Sequence variants of a minibinder designed against Glutaredoxin 3

The starting design is a 76-residue minibinder that lays its first strand alongside a strand of Glutaredoxin 3 and rests its third helix on the neighbouring surface. All structures here are computed, and the effect of each mutation is judged from how a prediction model rates the interface, not from measurement.

Target sequence: MSWVMMTKPGCNYCTKAKALLKSNNISFSVSDHDTPEKVQRFKDAGYTTFPQIFHDGVRIGGFDDLEQYLEV

Starting binder sequence: GLPIVIDLRIDDDNNIEFEIRENKRLVRSNPRYRRIEREIYRLAREARGKSKAERRRIAKRIVRLFRELFRIAARA

Predicted complex (target, then binder):
């Protein structure tokens, strides 16, 4: 079981999402989109905003979505 | 990539929207996968017309089933 976050440099909501996972004692890995090619692949996959957070195969979404997911 | 991806959205009223994207064709050949998928849709249908609190309880069950569905697909 794994948590993965797609991030970009300078992303304030990515920072908030990391803090939220850490406060819930959830380990996670980061896929940082720090080149134009990576950002283009992100867009080609159909995503538009950062972060994108996955719990195993469940795409939770961004920070607000993570808050809702953790309340359930 | 991932064998399946579940796009999940839960709003402030605990309404659940989701889409299951199957990247591996053979996942549906597993009878347990199909049974769990059917139960997820049944629970989503049951949640319609329920109170916010009841929708939250159903949402918890659906999320657990999504994780099991992924585990089955990952073994395929």
């Amino acid at each position: 079981m794994s948590w993965v976050m797609m991030t970009k440099p300078g992303c304030n909501y990515c920072t908030k999402a990391k803090a939220l996972l850490k406060s819930n004692n959830i380990s996670f890995s980061v896929s940082d989109h720090d080149t134009p090619e990576k950002v283009q692949r992100f867009k080609d996959a159909g995503y538009t905003t950062f972060p994108q957070i996955f719990h195993d195969g469940v795409r939770i979404g961004g920070f607000d979505d993570l808050e809702q997911y953790l309340e359930v | 990539g991932l064998p399946i991806v579940i796009d999940l959205r839960i709003d402030d009223d605990n309404n659940i929207e989701f889409e299951i994207r199957e990247n591996k064709r053979l996942v549906r050949s597993n009878p347990r996968y199909r049974r769990i998928e059917r139960e997820i849709y049944r629970l989503a249908r049951e949640a319609r017309g329920k109170s916010k609190a009841e929708r939250r309880r159903i949402a918890k069950r659906i999320v657990r089933l999504f994780r099991e569905l992924f585990r089955i697909a990952a073994r395929a």

In the binder's strand, Ile6 and Leu8 form backbone hydrogen bonds with target Arg59 and cover target Val58, while Asp7 makes a salt bridge to the same arginine and Ile10 reaches target Val72. Along the binder's helix, Arg56 and Lys60 meet target Glu71 and Val72, Val63 sits on target Tyr69, and Phe66 on target Val58. Binder Arg67 lies against target Met1 and His55, and binder Phe70 against the target's Asp56–Gly57 loop. Each mutant is made from, and compared with, the best binder so far, called the parent.

N14T+F66K ranks far lower than the starting design. Binder Asn14 only grazes target Gln68 in the parent, whereas Phe66 covers target Val58. The mutant cannot be placed reliably on the target. A charge beside that valine is a plausible cause, although the two mutations are not separated.

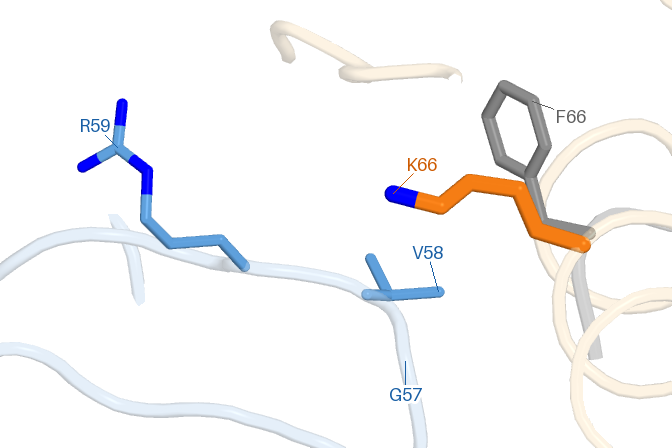
F66K overlaid on the parent's pose near target Gly57, Val58 and Arg59, with the old side chain gray, the new one orange and target residues blue. Here and below, any dashes link polar atoms that lie close in one sampled model; the discussion ignores those that don't recur across predictions.

V63I is predicted to improve binding greatly. Both side chains rest on target Tyr69, and binder Arg56 gains a contact with target Val72. Isoleucine keeps valine's branched, nonpolar character, and its extra carbon probably fills the space beside the ring better. This mutant becomes the parent.

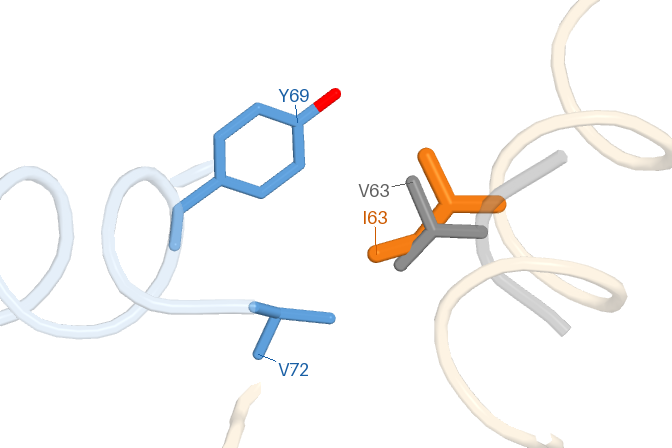
V63I beside target Tyr69 and Val72.

With F70N, predicted affinity is much lower. The parent's ring lies over target Asp56 and Gly57, and no dependable complex emerges with asparagine. Glycine leaves the backbone accessible to a flat ring, and a small polar amide presumably cannot cover the same surface.

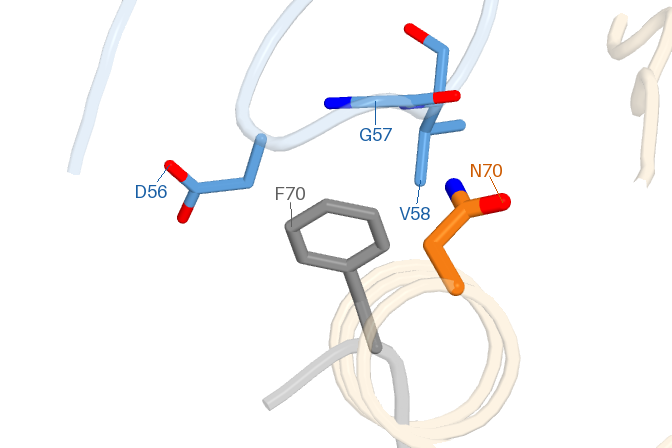
F70N with target Asp56, Gly57 and Val58.

D12E+R67K is predicted to be harmless but brings no gain, so it is not kept. Either acid at binder position 12 merely brushes target Gln68. Where Arg67 leans on target Met1 and His55, the lysine contacts target His55 and Asp56 and hydrogen-bonds to the histidine, suggesting that either long, positive side chain can serve.

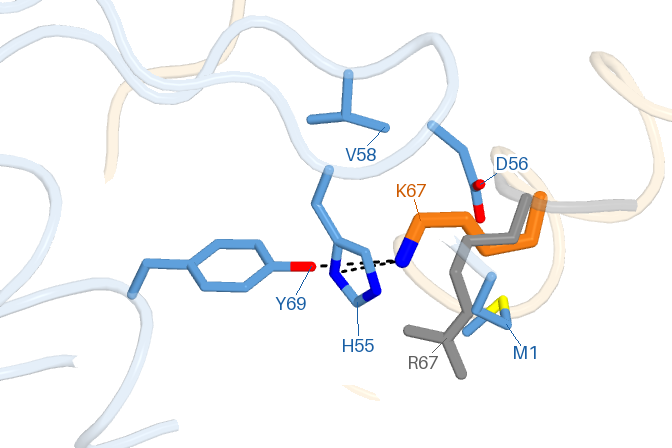
R67K among target Met1, His55, Asp56, Val58 and Tyr69.

V5Q+R67Y scores far below the parent, and its binding mode is uncertain. Binder Val5 has only marginal contact with target Phe54, Gly57 and Arg59. Suspicion therefore falls more on position 67, where a rigid, neutral ring may fit beside target His55 less well than arginine or lysine, but V5Q could contribute.

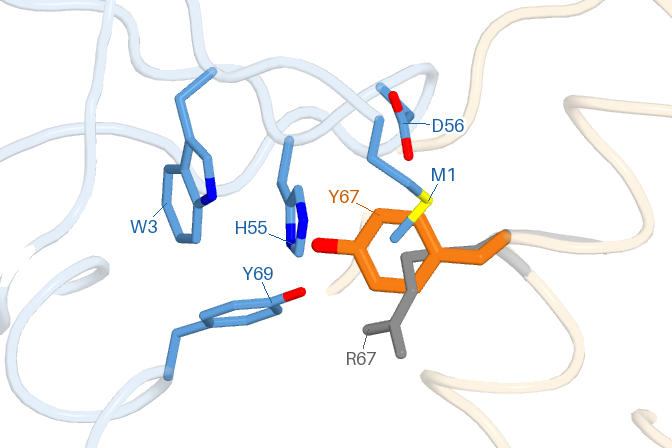
R67Y overlaid on the parent's pose, with target Met1, Trp3, His55, Asp56 and Tyr69.

F70M is predicted to impair binding severely. Methionine is nonpolar, yet like asparagine it yields no trustworthy pose. The site over target Asp56 and Gly57 thus appears to need the shape of the ring as well as its hydrophobicity.

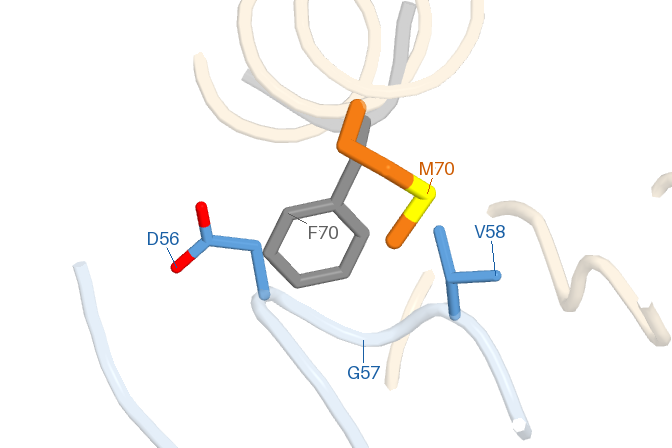
F70M next to target Asp56, Gly57 and Val58.

D7W+I10S ranks much lower, with no reliable placement. It removes both the acid that pairs with target Arg59 and the isoleucine that, in this parent, touches target Gln68, Tyr69 and Val72. Either loss could loosen the binder's strand.

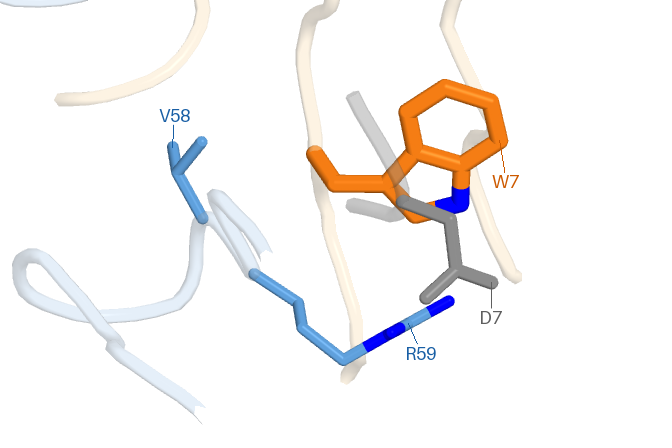
D7W superposed on the parent's pose near target Val58 and Arg59.

D7P+F70R is predicted to be very harmful, and the model finds no convincing complex. The side chains that pair with target Arg59 and cover target Asp56 and Gly57 are both replaced. Proline also tends to distort strands, although losing Phe70 alone is already costly in other mutants.

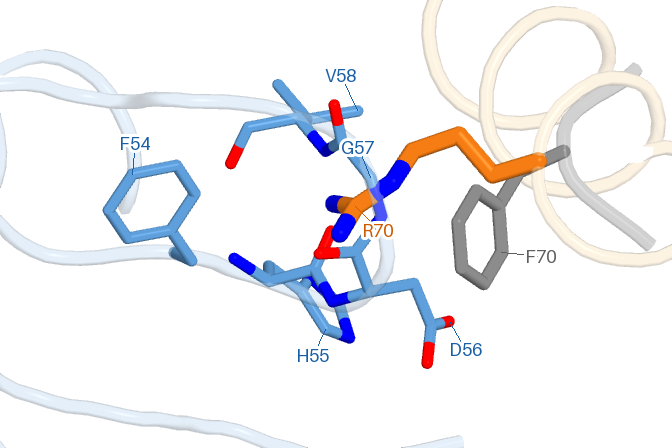
F70R superposed on the parent's pose, with target Phe54 through Val58.

K60R+F66L scores above the parent. Binder Arg60 keeps the lysine's contact with target Val72 and adds a hydrogen bond to its backbone, while Leu66 largely gives up the phenylalanine's contact with target Val58. Elsewhere, binder Arg67 reaches target Asp56 and binder Arg21 no longer sits near the like-charged target Arg59. Binder Leu2 loses contact with target Phe54, and Ile6 its backbone bond to target Gly57. The new hydrogen bond and reduced repulsion may outweigh these losses, but neither mutation can be credited alone. Both are carried forward.

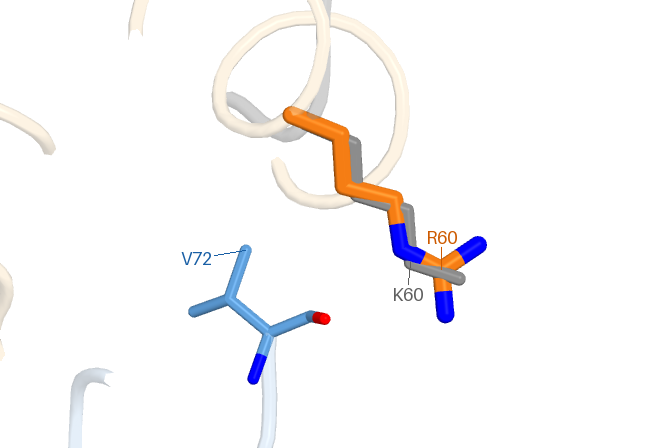
K60R beside target Val72.

Predicted affinity is lower for D11Y+R56E. Binder position 11 skims target Gln68 before and after. Glu56 still touches target Val72 but lacks the arginine's hydrogen bond to the backbone of target Glu71, which a carboxylate cannot donate. That loss may explain the decline, which comes despite a new salt bridge between binder Arg9 and target Asp65.

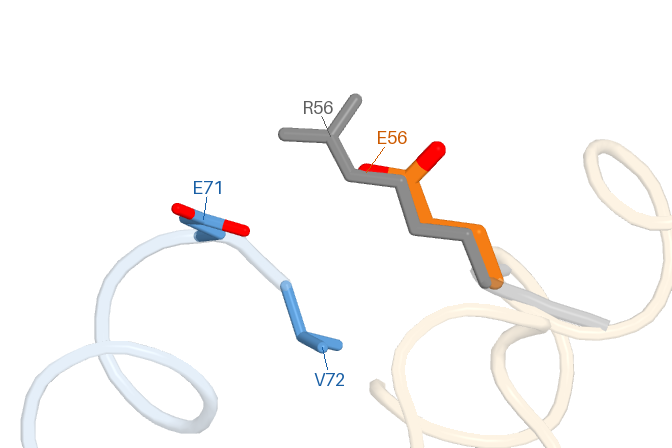
R56E with target Glu71 and Val72.

I6D+D12N falls far below the parent in rank and has no well-defined pose. Binder Asp12 is peripheral, whereas Ile6 covers target Val58 and pairs with the backbone of target Arg59. Aspartate is charged and a poor strand former, making I6D the likelier cause.

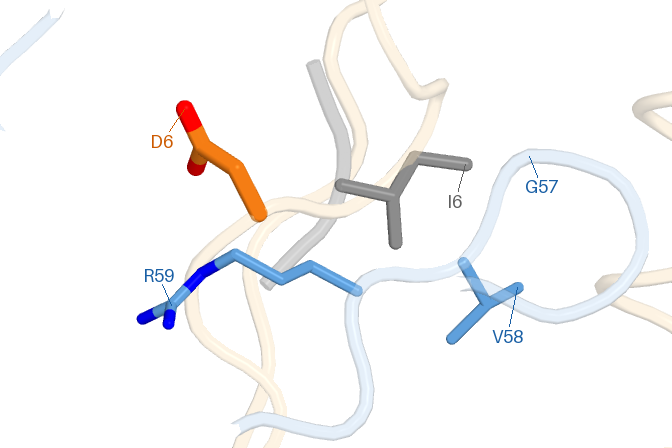
I6D near target Gly57, Val58 and Arg59.

A59M is predicted to impair binding strongly. The alanine scarcely reaches target Val72, whereas the methionine packs against it, and binder Asp12 gains a hydrogen bond to target Gln68. These added contacts do not explain the result.

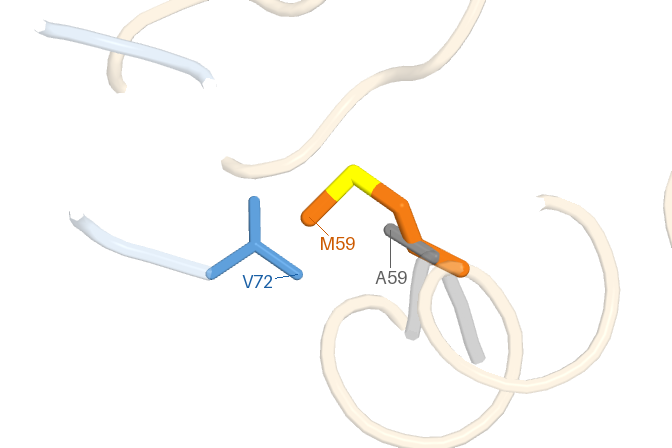
A59M next to target Val72.

D12R+N14F is predicted to be helpful. Binder position 12 remains at the fringe of target Gln68, but Phe14 lies against target Glu71 and Val72, where asparagine only brushes the valine. Binder Ile63 also gains contact with target Val72, while Ile10 leaves target Tyr69. Broader coverage by the ring is a reasonable explanation, though the charge reversal at position 12 may matter too. Both mutations pass into the parent.

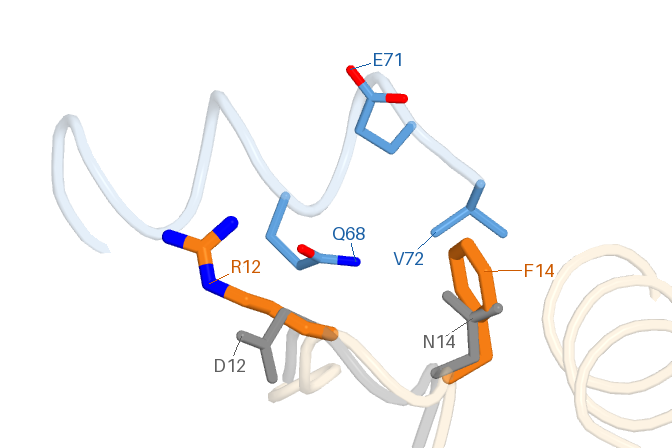
N14F and D12R with target Gln68, Glu71 and Val72.

R60F+L66F ranks far lower and cannot be docked with confidence. A phenylalanine side chain cannot reproduce the hydrogen bond from binder Arg60 to the backbone of target Val72. Since L66F restores a residue that earlier parents accommodate against target Val58, R60F seems the more probable cause.

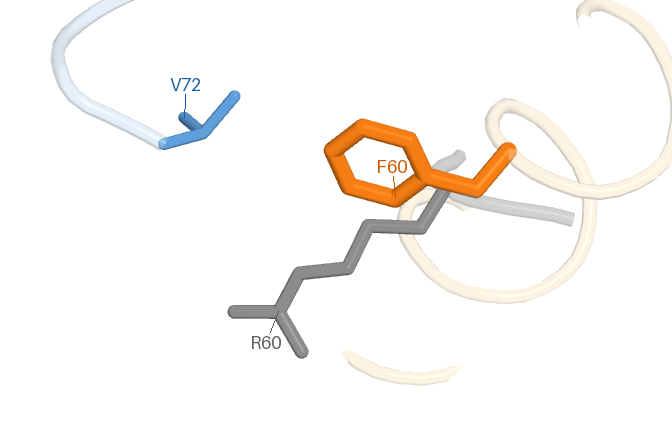
R60F beside target Val72.

For L66V+F70L, predicted affinity drops sharply. Binder Val66 engages target Val58 more than leucine does, and Leu70 contacts target Gly57 and Val58 instead of Asp56 and Gly57. Binder Asp7 gains packing against target Arg59, but Ile6 loses its packing on target Val58, and Arg67 on target Asp56. Poorer coverage of the loop would fit the other replacements of Phe70, though L66V may share responsibility.

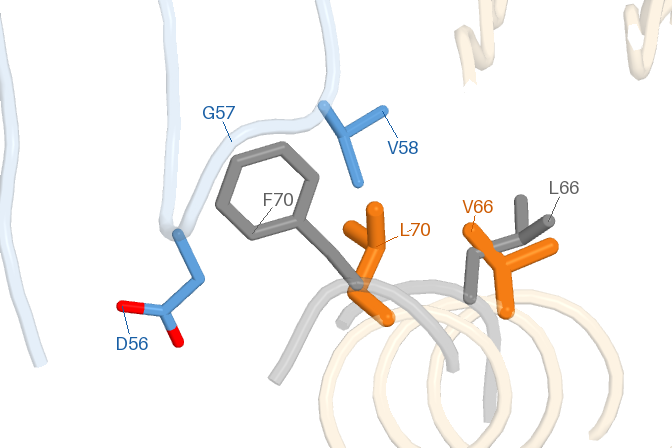
F70L and L66V with target Asp56, Gly57 and Val58.

D7S+L66F scores far below the parent, leaving its position on the target unresolved. Serine cannot form the salt bridge to target Arg59, and every mutant that replaces binder Asp7 fares badly. Each carries a second mutation, however, and restoring Phe66 near target Val58 may itself be unfavourable in this parent.

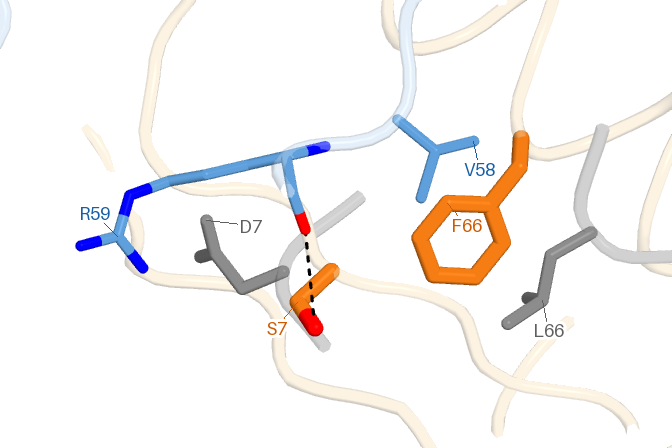
D7S and L66F with target Val58 and Arg59.

The best design overall is D12R+N14F+K60R+V63I+F66L, which ranks far above the start and has a confidently predicted interface.

Final binder sequence: GLPIVIDLRIDRDFNIEFEIRENKRLVRSNPRYRRIEREIYRLAREARGKSKAERRRIARRIIRLLRELFRIAARA

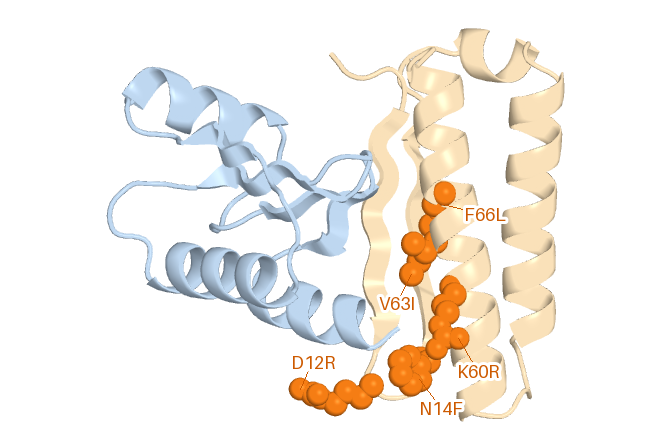
The final complex, with the target pale blue, the binder pale orange and side chains that differ from the start as orange spheres.

The predictions favor a binder whose strand pairs with the backbone of target Arg59, with branched nonpolar residues at binder positions 6 and 8 over target Val58 and, probably, an acid at position 7 for the salt bridge. Around target Gln68, Tyr69, Glu71 and Val72, they favor nonpolar cover from binder Ile10, Phe14 and Ile63, along with arginines at 56 and 60 that donate hydrogen bonds to the target backbone. At target His55 to Gly57, they favor a long positive side chain at binder position 67 and phenylalanine at 70. The preferences for Ile63 and Phe70 rest on single mutations, whereas the others are inferred from paired mutations or contacts alone.

The same predictions argue against replacing binder Phe70, even with methionine or leucine, and against enlarging Ala59 to methionine. Less directly, they disfavor charges at binder positions 6 and 66 beside target Val58, an acid at 56, and aromatic rings in place of the basic residues at 60 and 67.